Variants of a nanobody against a PrtN family protein

The target was a pyocin activator PrtN family protein from Pseudomonadota.

Target sequence: MSISLREAFLDAILDGTLGKGLLVTRQEVIALFPGFSENYKKVFLSNSEMSTATHSPTYKKFTQRVSDGIYRVHPQVLVERLSEREQQLAG

Starting nanobody sequence, numbered sequentially: EVQLLESGGGEVQPGGSLRLSCAASGFTGFVILMSWYRQAPGKQREWVSTITGGGIIHYAESVKGRFTISRDNAKNTLYLQMSSLRAEDTAVYYCAAIEQVPIDPSGSGLRASLYWGQGTLVTVKP

Predicted structure:
Amino acid sequence: MSISLREAFLDAILDGTLGKGLLVTRQEVIALFPGFSENYKKVFLSNSEMSTATHSPTYKKFTQRVSDGIYRVHPQVLVERLSEREQQLAG
Amino acid sequence: EVQLLESGGGEVQPGGSLRLSCAASGFTGFVILMSWYRQAPGKQREWVSTITGGGIIHYAESVKGRFTISRDNAKNTLYLQMSSLRAEDTAVYYCAAIEQVPIDPSGSGLRASLYWGQGTLVTVKP
């Protein structure tokens, strides 16, 4: 079974192994997730960044840049990820 | 057992104000966020606002400048101060929380759980 970097990333935040609350750094992503290429990890947060024209996250766009290399994860995607995990368990 | 109990809903005229409360109890771990969601009749549940355990606040664009989220840690209560209310704000408002609890007292792993309240109805009259 393979898990996407997105899923692994959100689960790591939920499981307390990544970030400080909703704040995460590019360096943290690069340091974690050995099953993914270095280039993919380097751009993951920026490639997931919401445009300034959007008001809600999408599946692919759910971070907001706070400063260089520091991103905030939109809280809605954490709630949605946990809902998915709970529904899968309830089956 | 974790419980989230919302209150403060009611009927209000357009442009009016209401303050919602969510009384929380039963947490044994670290609450990484608490949020307000809302669901209007016939629509999907919609995110409104979040406050993190560290005090970082986010709002949906539709409520920025009109709604203020806050938390009283001593009372373990989440608030949503709503002002400049509009007909489209009519919905059942739900409190949600994510708690991280150690899996094992001697281990480093955490388990995240999501909790929901039962909701409180806000009606903005036409």

All structures and effects on binding were predicted computationally, not measured.

After H58Y, the binder was predicted to bind more tightly. The CDR2 histidine had rested on target P75, whereas tyrosine also lay against R72 and H74, suggesting that the larger ring covered this patch better. This design became the current lead.

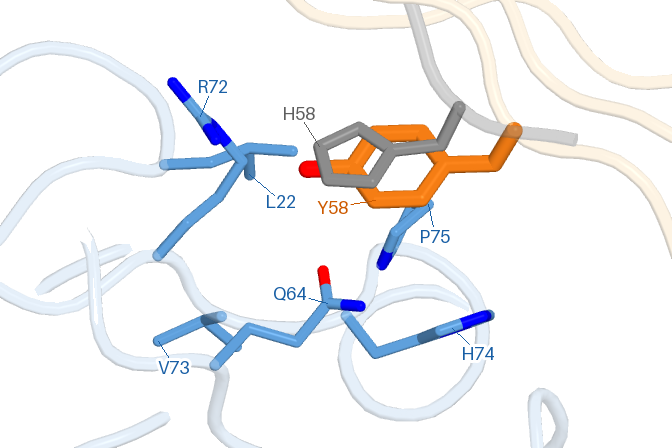
H58Y beside target R72, H74 and P75, with the old side chain gray, the new one orange and target residues blue. Each close-up shows one of several predicted models, with close polar atoms joined by dashes; a bond that most other predictions lack is treated as absent in the text.

Here I98T sharply lowered predicted binding. In CDR3, I98 had packed against the hydrophobic target residues L14, L78, V79 and L82, and the mutant could not be placed reliably. The smaller, polar threonine was probably a poor match for this nonpolar surface.

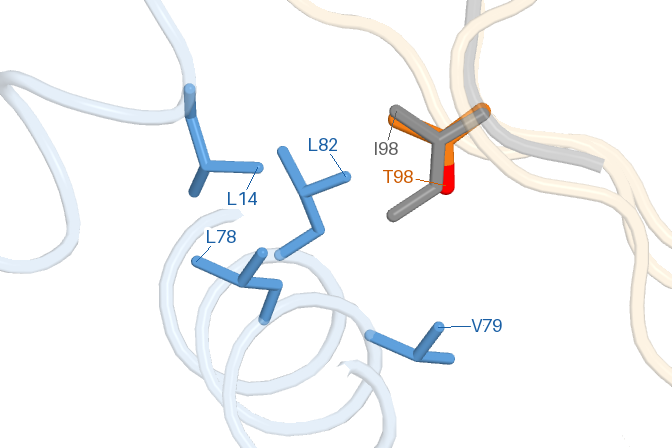
I98T among target L14, L78, V79 and L82.

With L33W+A112L, the modelled binder held the target far less firmly. Binder L33 in CDR1 had contacted target P75 and L78, while A112 in CDR3 sat against target L14 and L82. No dependable complex emerged. Either enlarged side chain may have crowded the interface.

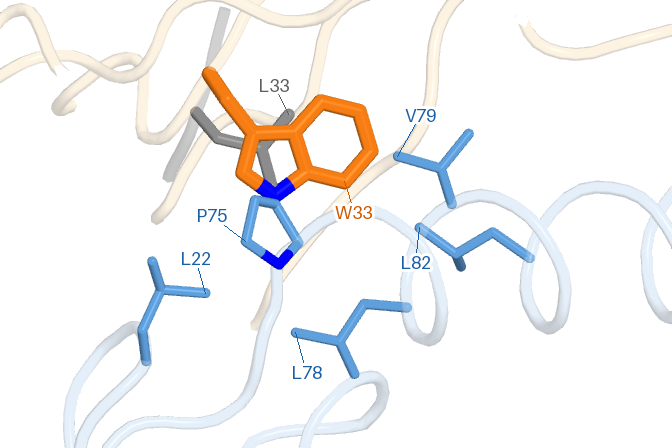
L33W near target L22, P75 and L78.

In the current lead, I32L+L110K boosted predicted binding. Binder I32 in CDR1 had lacked a stable contact, but leucine reached target G21 and L22, although binder T52 lost its contact with L22. In CDR3, K110 kept the backbone hydrogen bond to target D15 and the packing against G16, but no longer packed against D15. The new leucine contacts plausibly helped, though neither mutation was tested alone. Both were carried forward.

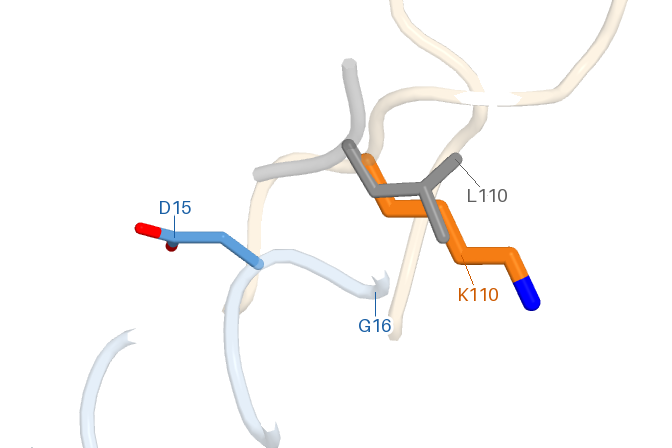
L110K beside target D15 and G16.

Carrying Q100L+K110Y, the binder was expected to bind far worse than the current lead. Its CDR3 residue Q100 had hydrogen-bonded to the backbone of target I13 and L14, which a leucine side chain cannot do. Tyrosine might also have disturbed the backbone pairing with target D15. The mutant had no reliable binding geometry from which to judge either explanation.

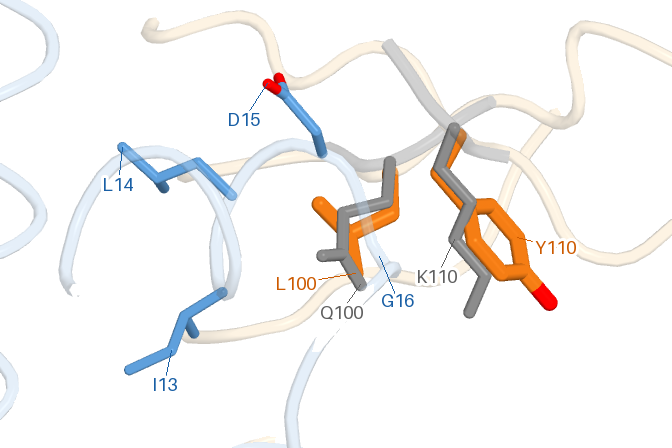
Q100L+K110Y along target I13, L14, D15 and G16.

After Y59V+L114V, the binder was predicted to bind much more loosely. Binder position 59 only grazed target H55 with either residue. In CDR3, L114 had packed against target V79, L82 and S83 and made a backbone hydrogen bond to E86, whereas valine retained only L82. Its shorter reach was the likelier cause, though not isolated. Contacts gained by binder T52 and I56 did not compensate.

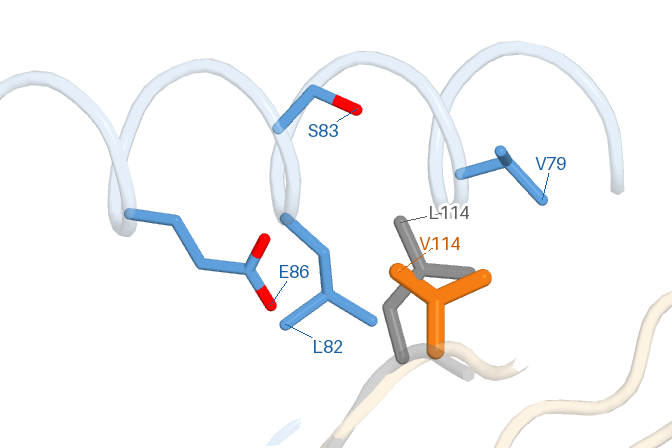
L114V beside target V79, L82, S83 and E86.

Here T50V+Y58Q greatly lowered computed binding. In CDR2, valine kept the contact that T50 made with target P75. Y58 had lain against target H74 and P75, but glutamine only brushed these and nearby Q64 and R72. Binder L32 also lost target L22, while binder T52 and I56 gained contacts. Removing the ring probably mattered, although a cost from T50V could not be excluded.

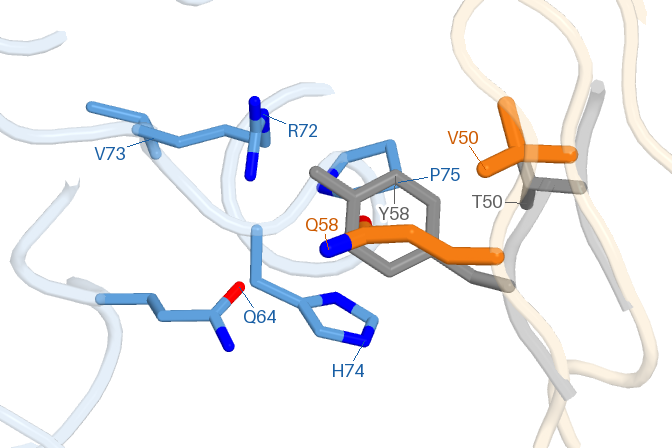
T50V+Y58Q near target Q64, R72, H74 and P75.

With L32Q+S108T, the binder held the target much less firmly in the prediction. Q32 exchanged packing against target G21 and L22 for a hydrogen bond to the I13 backbone, and CDR3 position 108 lost a marginal contact with target G16. Among other shifts, binder K110 lost its backbone bond to target D15, and binder Y58 moved from target H74 to L22. The pair appeared to unsettle the wider interface.

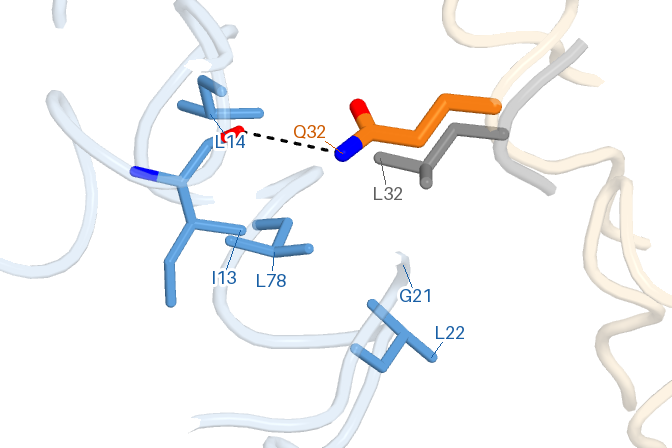
L32Q near target I13, G21 and L22.

In the current lead, G109R+K110L boosted modelled binding. In CDR3, G109 had only skimmed target D15, whereas arginine packed against T17. Restoring L110 recovered packing against target D15 while preserving the backbone bond and the G16 contact, and binder T52 regained target L22. Broader coverage of this target loop may explain the gain, which could not be assigned to either mutation. This design became the current lead.

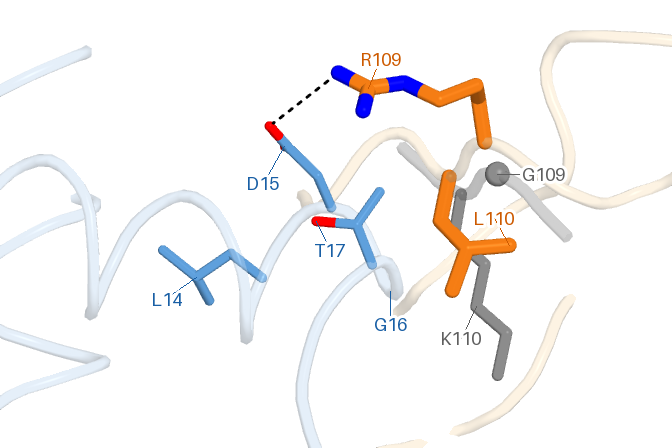
G109R+K110L along target D15, G16 and T17.

Carrying A112Q, the binder was predicted to bind far worse than the current lead. Alanine had fitted against target L14 and L82, but glutamine kept only L14. Binder I98 lost target L14, and binder Q100 lost its hydrogen bonds to the target backbone. The longer, polar side chain probably displaced its CDR3 neighbors.

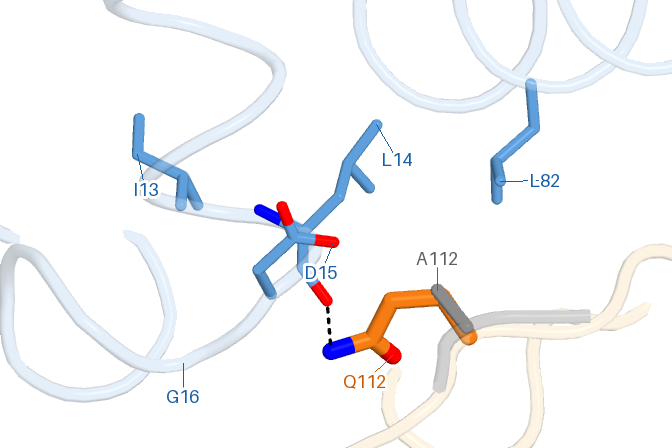
A112Q near target I13, L14 and L82.

After L114F, the binder was expected to bind more loosely. Phenylalanine kept target V79 but lost L82 and S83, and binder I98 lost target L14 and L78. Binder framework residues Y37 and W47 gained hydrogen bonds to target Q76, though Y37 left V79. Together with the earlier valine design, this suggested that position 114 depended on shape as well as hydrophobicity.

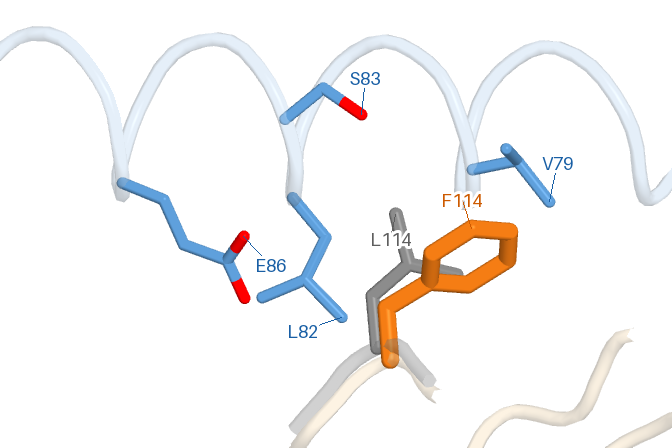
L114F beside target V79, L82 and S83.

Here I98L+Q100R lowered predicted binding severely, leaving no credible bound arrangement. Leucine changed the branching of the side chain that had packed against target L14, L78, V79 and L82. Arginine added length and charge where glutamine had bonded to the target backbone. Either could have been responsible.

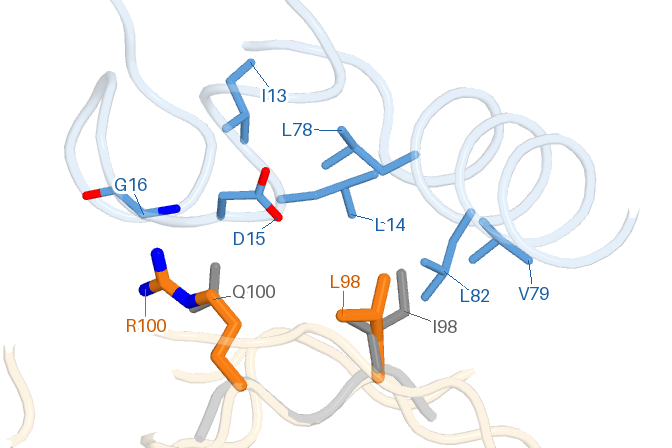
I98L+Q100R near target I13, L14, L78, V79 and L82.

With I56V, the modelled binder held the target about as firmly. The shorter CDR2 side chain only grazed target R72, against which isoleucine had packed, so that contact appeared to contribute little. The current lead was retained.

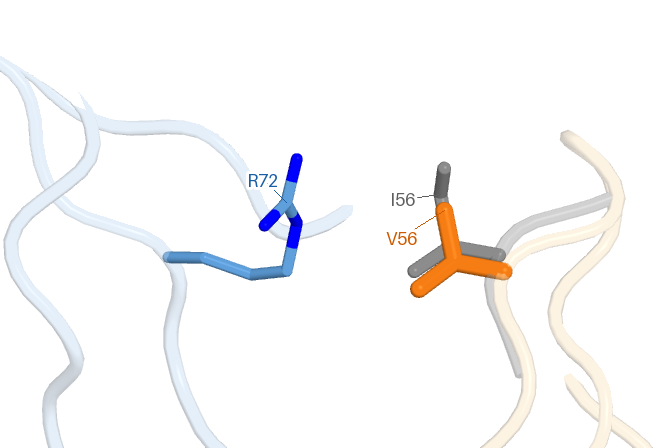
I56V beside target R72.

In this binder, F30G+I56F did not appreciably alter computed binding. CDR1 position 30 had no persistent target contact before or after, and F56 packed against target R72 as isoleucine had. Both positions seemed tolerant, and neither mutation was kept.

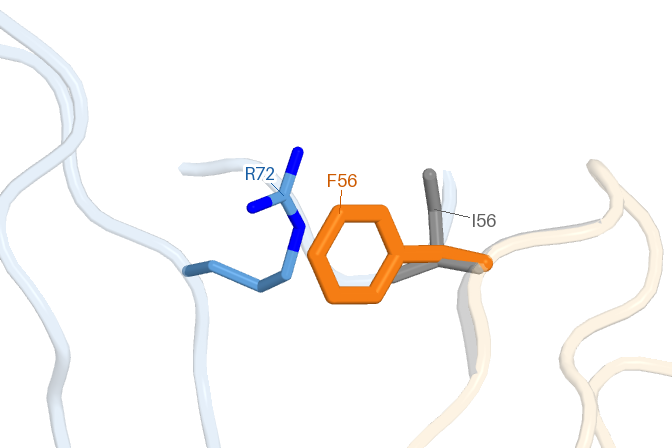
I56F beside target R72.

Carrying I98W, the binder was predicted to bind much worse than the current lead, and its placement became uncertain. Tryptophan was probably too bulky for the space among target L14, L78, V79 and L82. Every design that replaced I98 had fared far worse, consistent with a close fit around isoleucine.

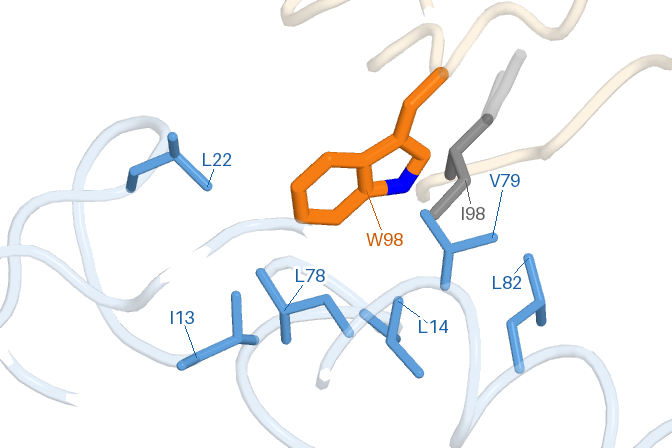
I98W among target L14, L78, V79 and L82.

After L32N, the binder was predicted to bind far more loosely. The CDR1 leucine had rested against target G21 and L22, whereas asparagine only grazed L78. Binder Y58 gained contact with target L22 and a hydrogen bond to R72, while binder K64 lost target H55. As in the glutamine design, a polar amide seemed a poor substitute for nonpolar packing at position 32.

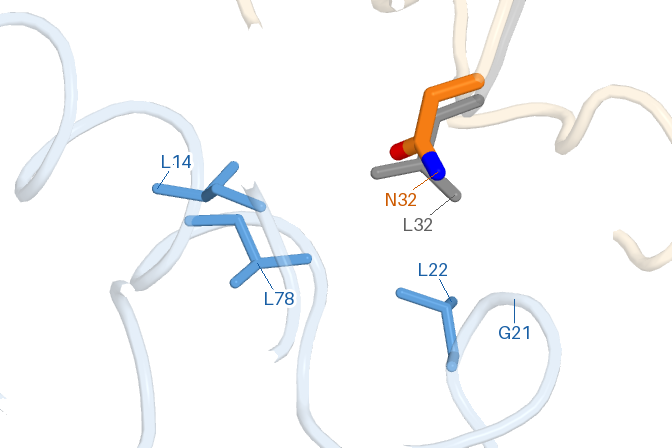
L32N near target G21, L22 and L78.

The best design overall carried I32L+H58Y+G109R relative to the start, with position 110 back to leucine. It was predicted to bind far better than the starting nanobody, and its interface was modelled with moderate confidence.

Final sequence: EVQLLESGGGEVQPGGSLRLSCAASGFTGFVLLMSWYRQAPGKQREWVSTITGGGIIYYAESVKGRFTISRDNAKNTLYLQMSSLRAEDTAVYYCAAIEQVPIDPSGSRLRASLYWGQGTLVTVKP

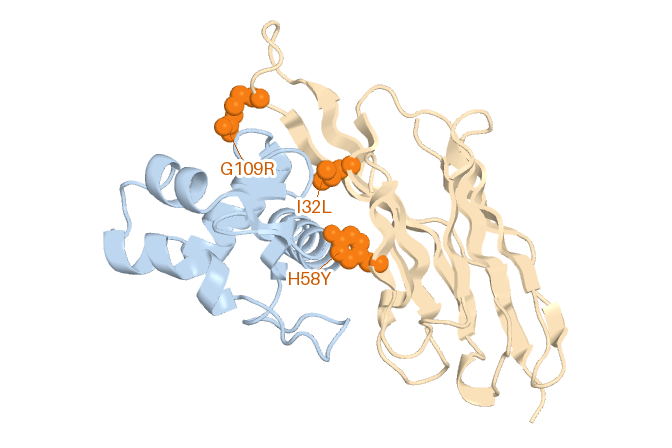
The final complex, with the target pale blue, the binder pale orange and the side chains that differ from the start as orange spheres.

Overall, the predictions favored closely fitting aliphatic side chains against the hydrophobic surface of target L14, L78, V79 and L82: isoleucine at binder position 98, a small alanine at 112 and leucine at 114. Around this core, they favored leucine at binder position 32 against target G21 and L22, and tyrosine at 58 over target R72, H74 and P75. The better designs kept hydrogen bonds from binder Q100 to the backbone of target I13 and L14, and from the binder backbone at 110 to target D15. Binder R109 and L110 were favored as a pair along target D15 to T17, while binder positions 30 and 56 tolerated the mutations tried.

The predictions argued against polar amides at binder position 32, a small polar or very bulky residue at 98, a longer side chain at 112 and an aromatic ring at 114. Enlarging binder L33, shortening L114, removing the ring at 58 and replacing Q100 also appeared unfavorable, although each was tested only alongside another mutation.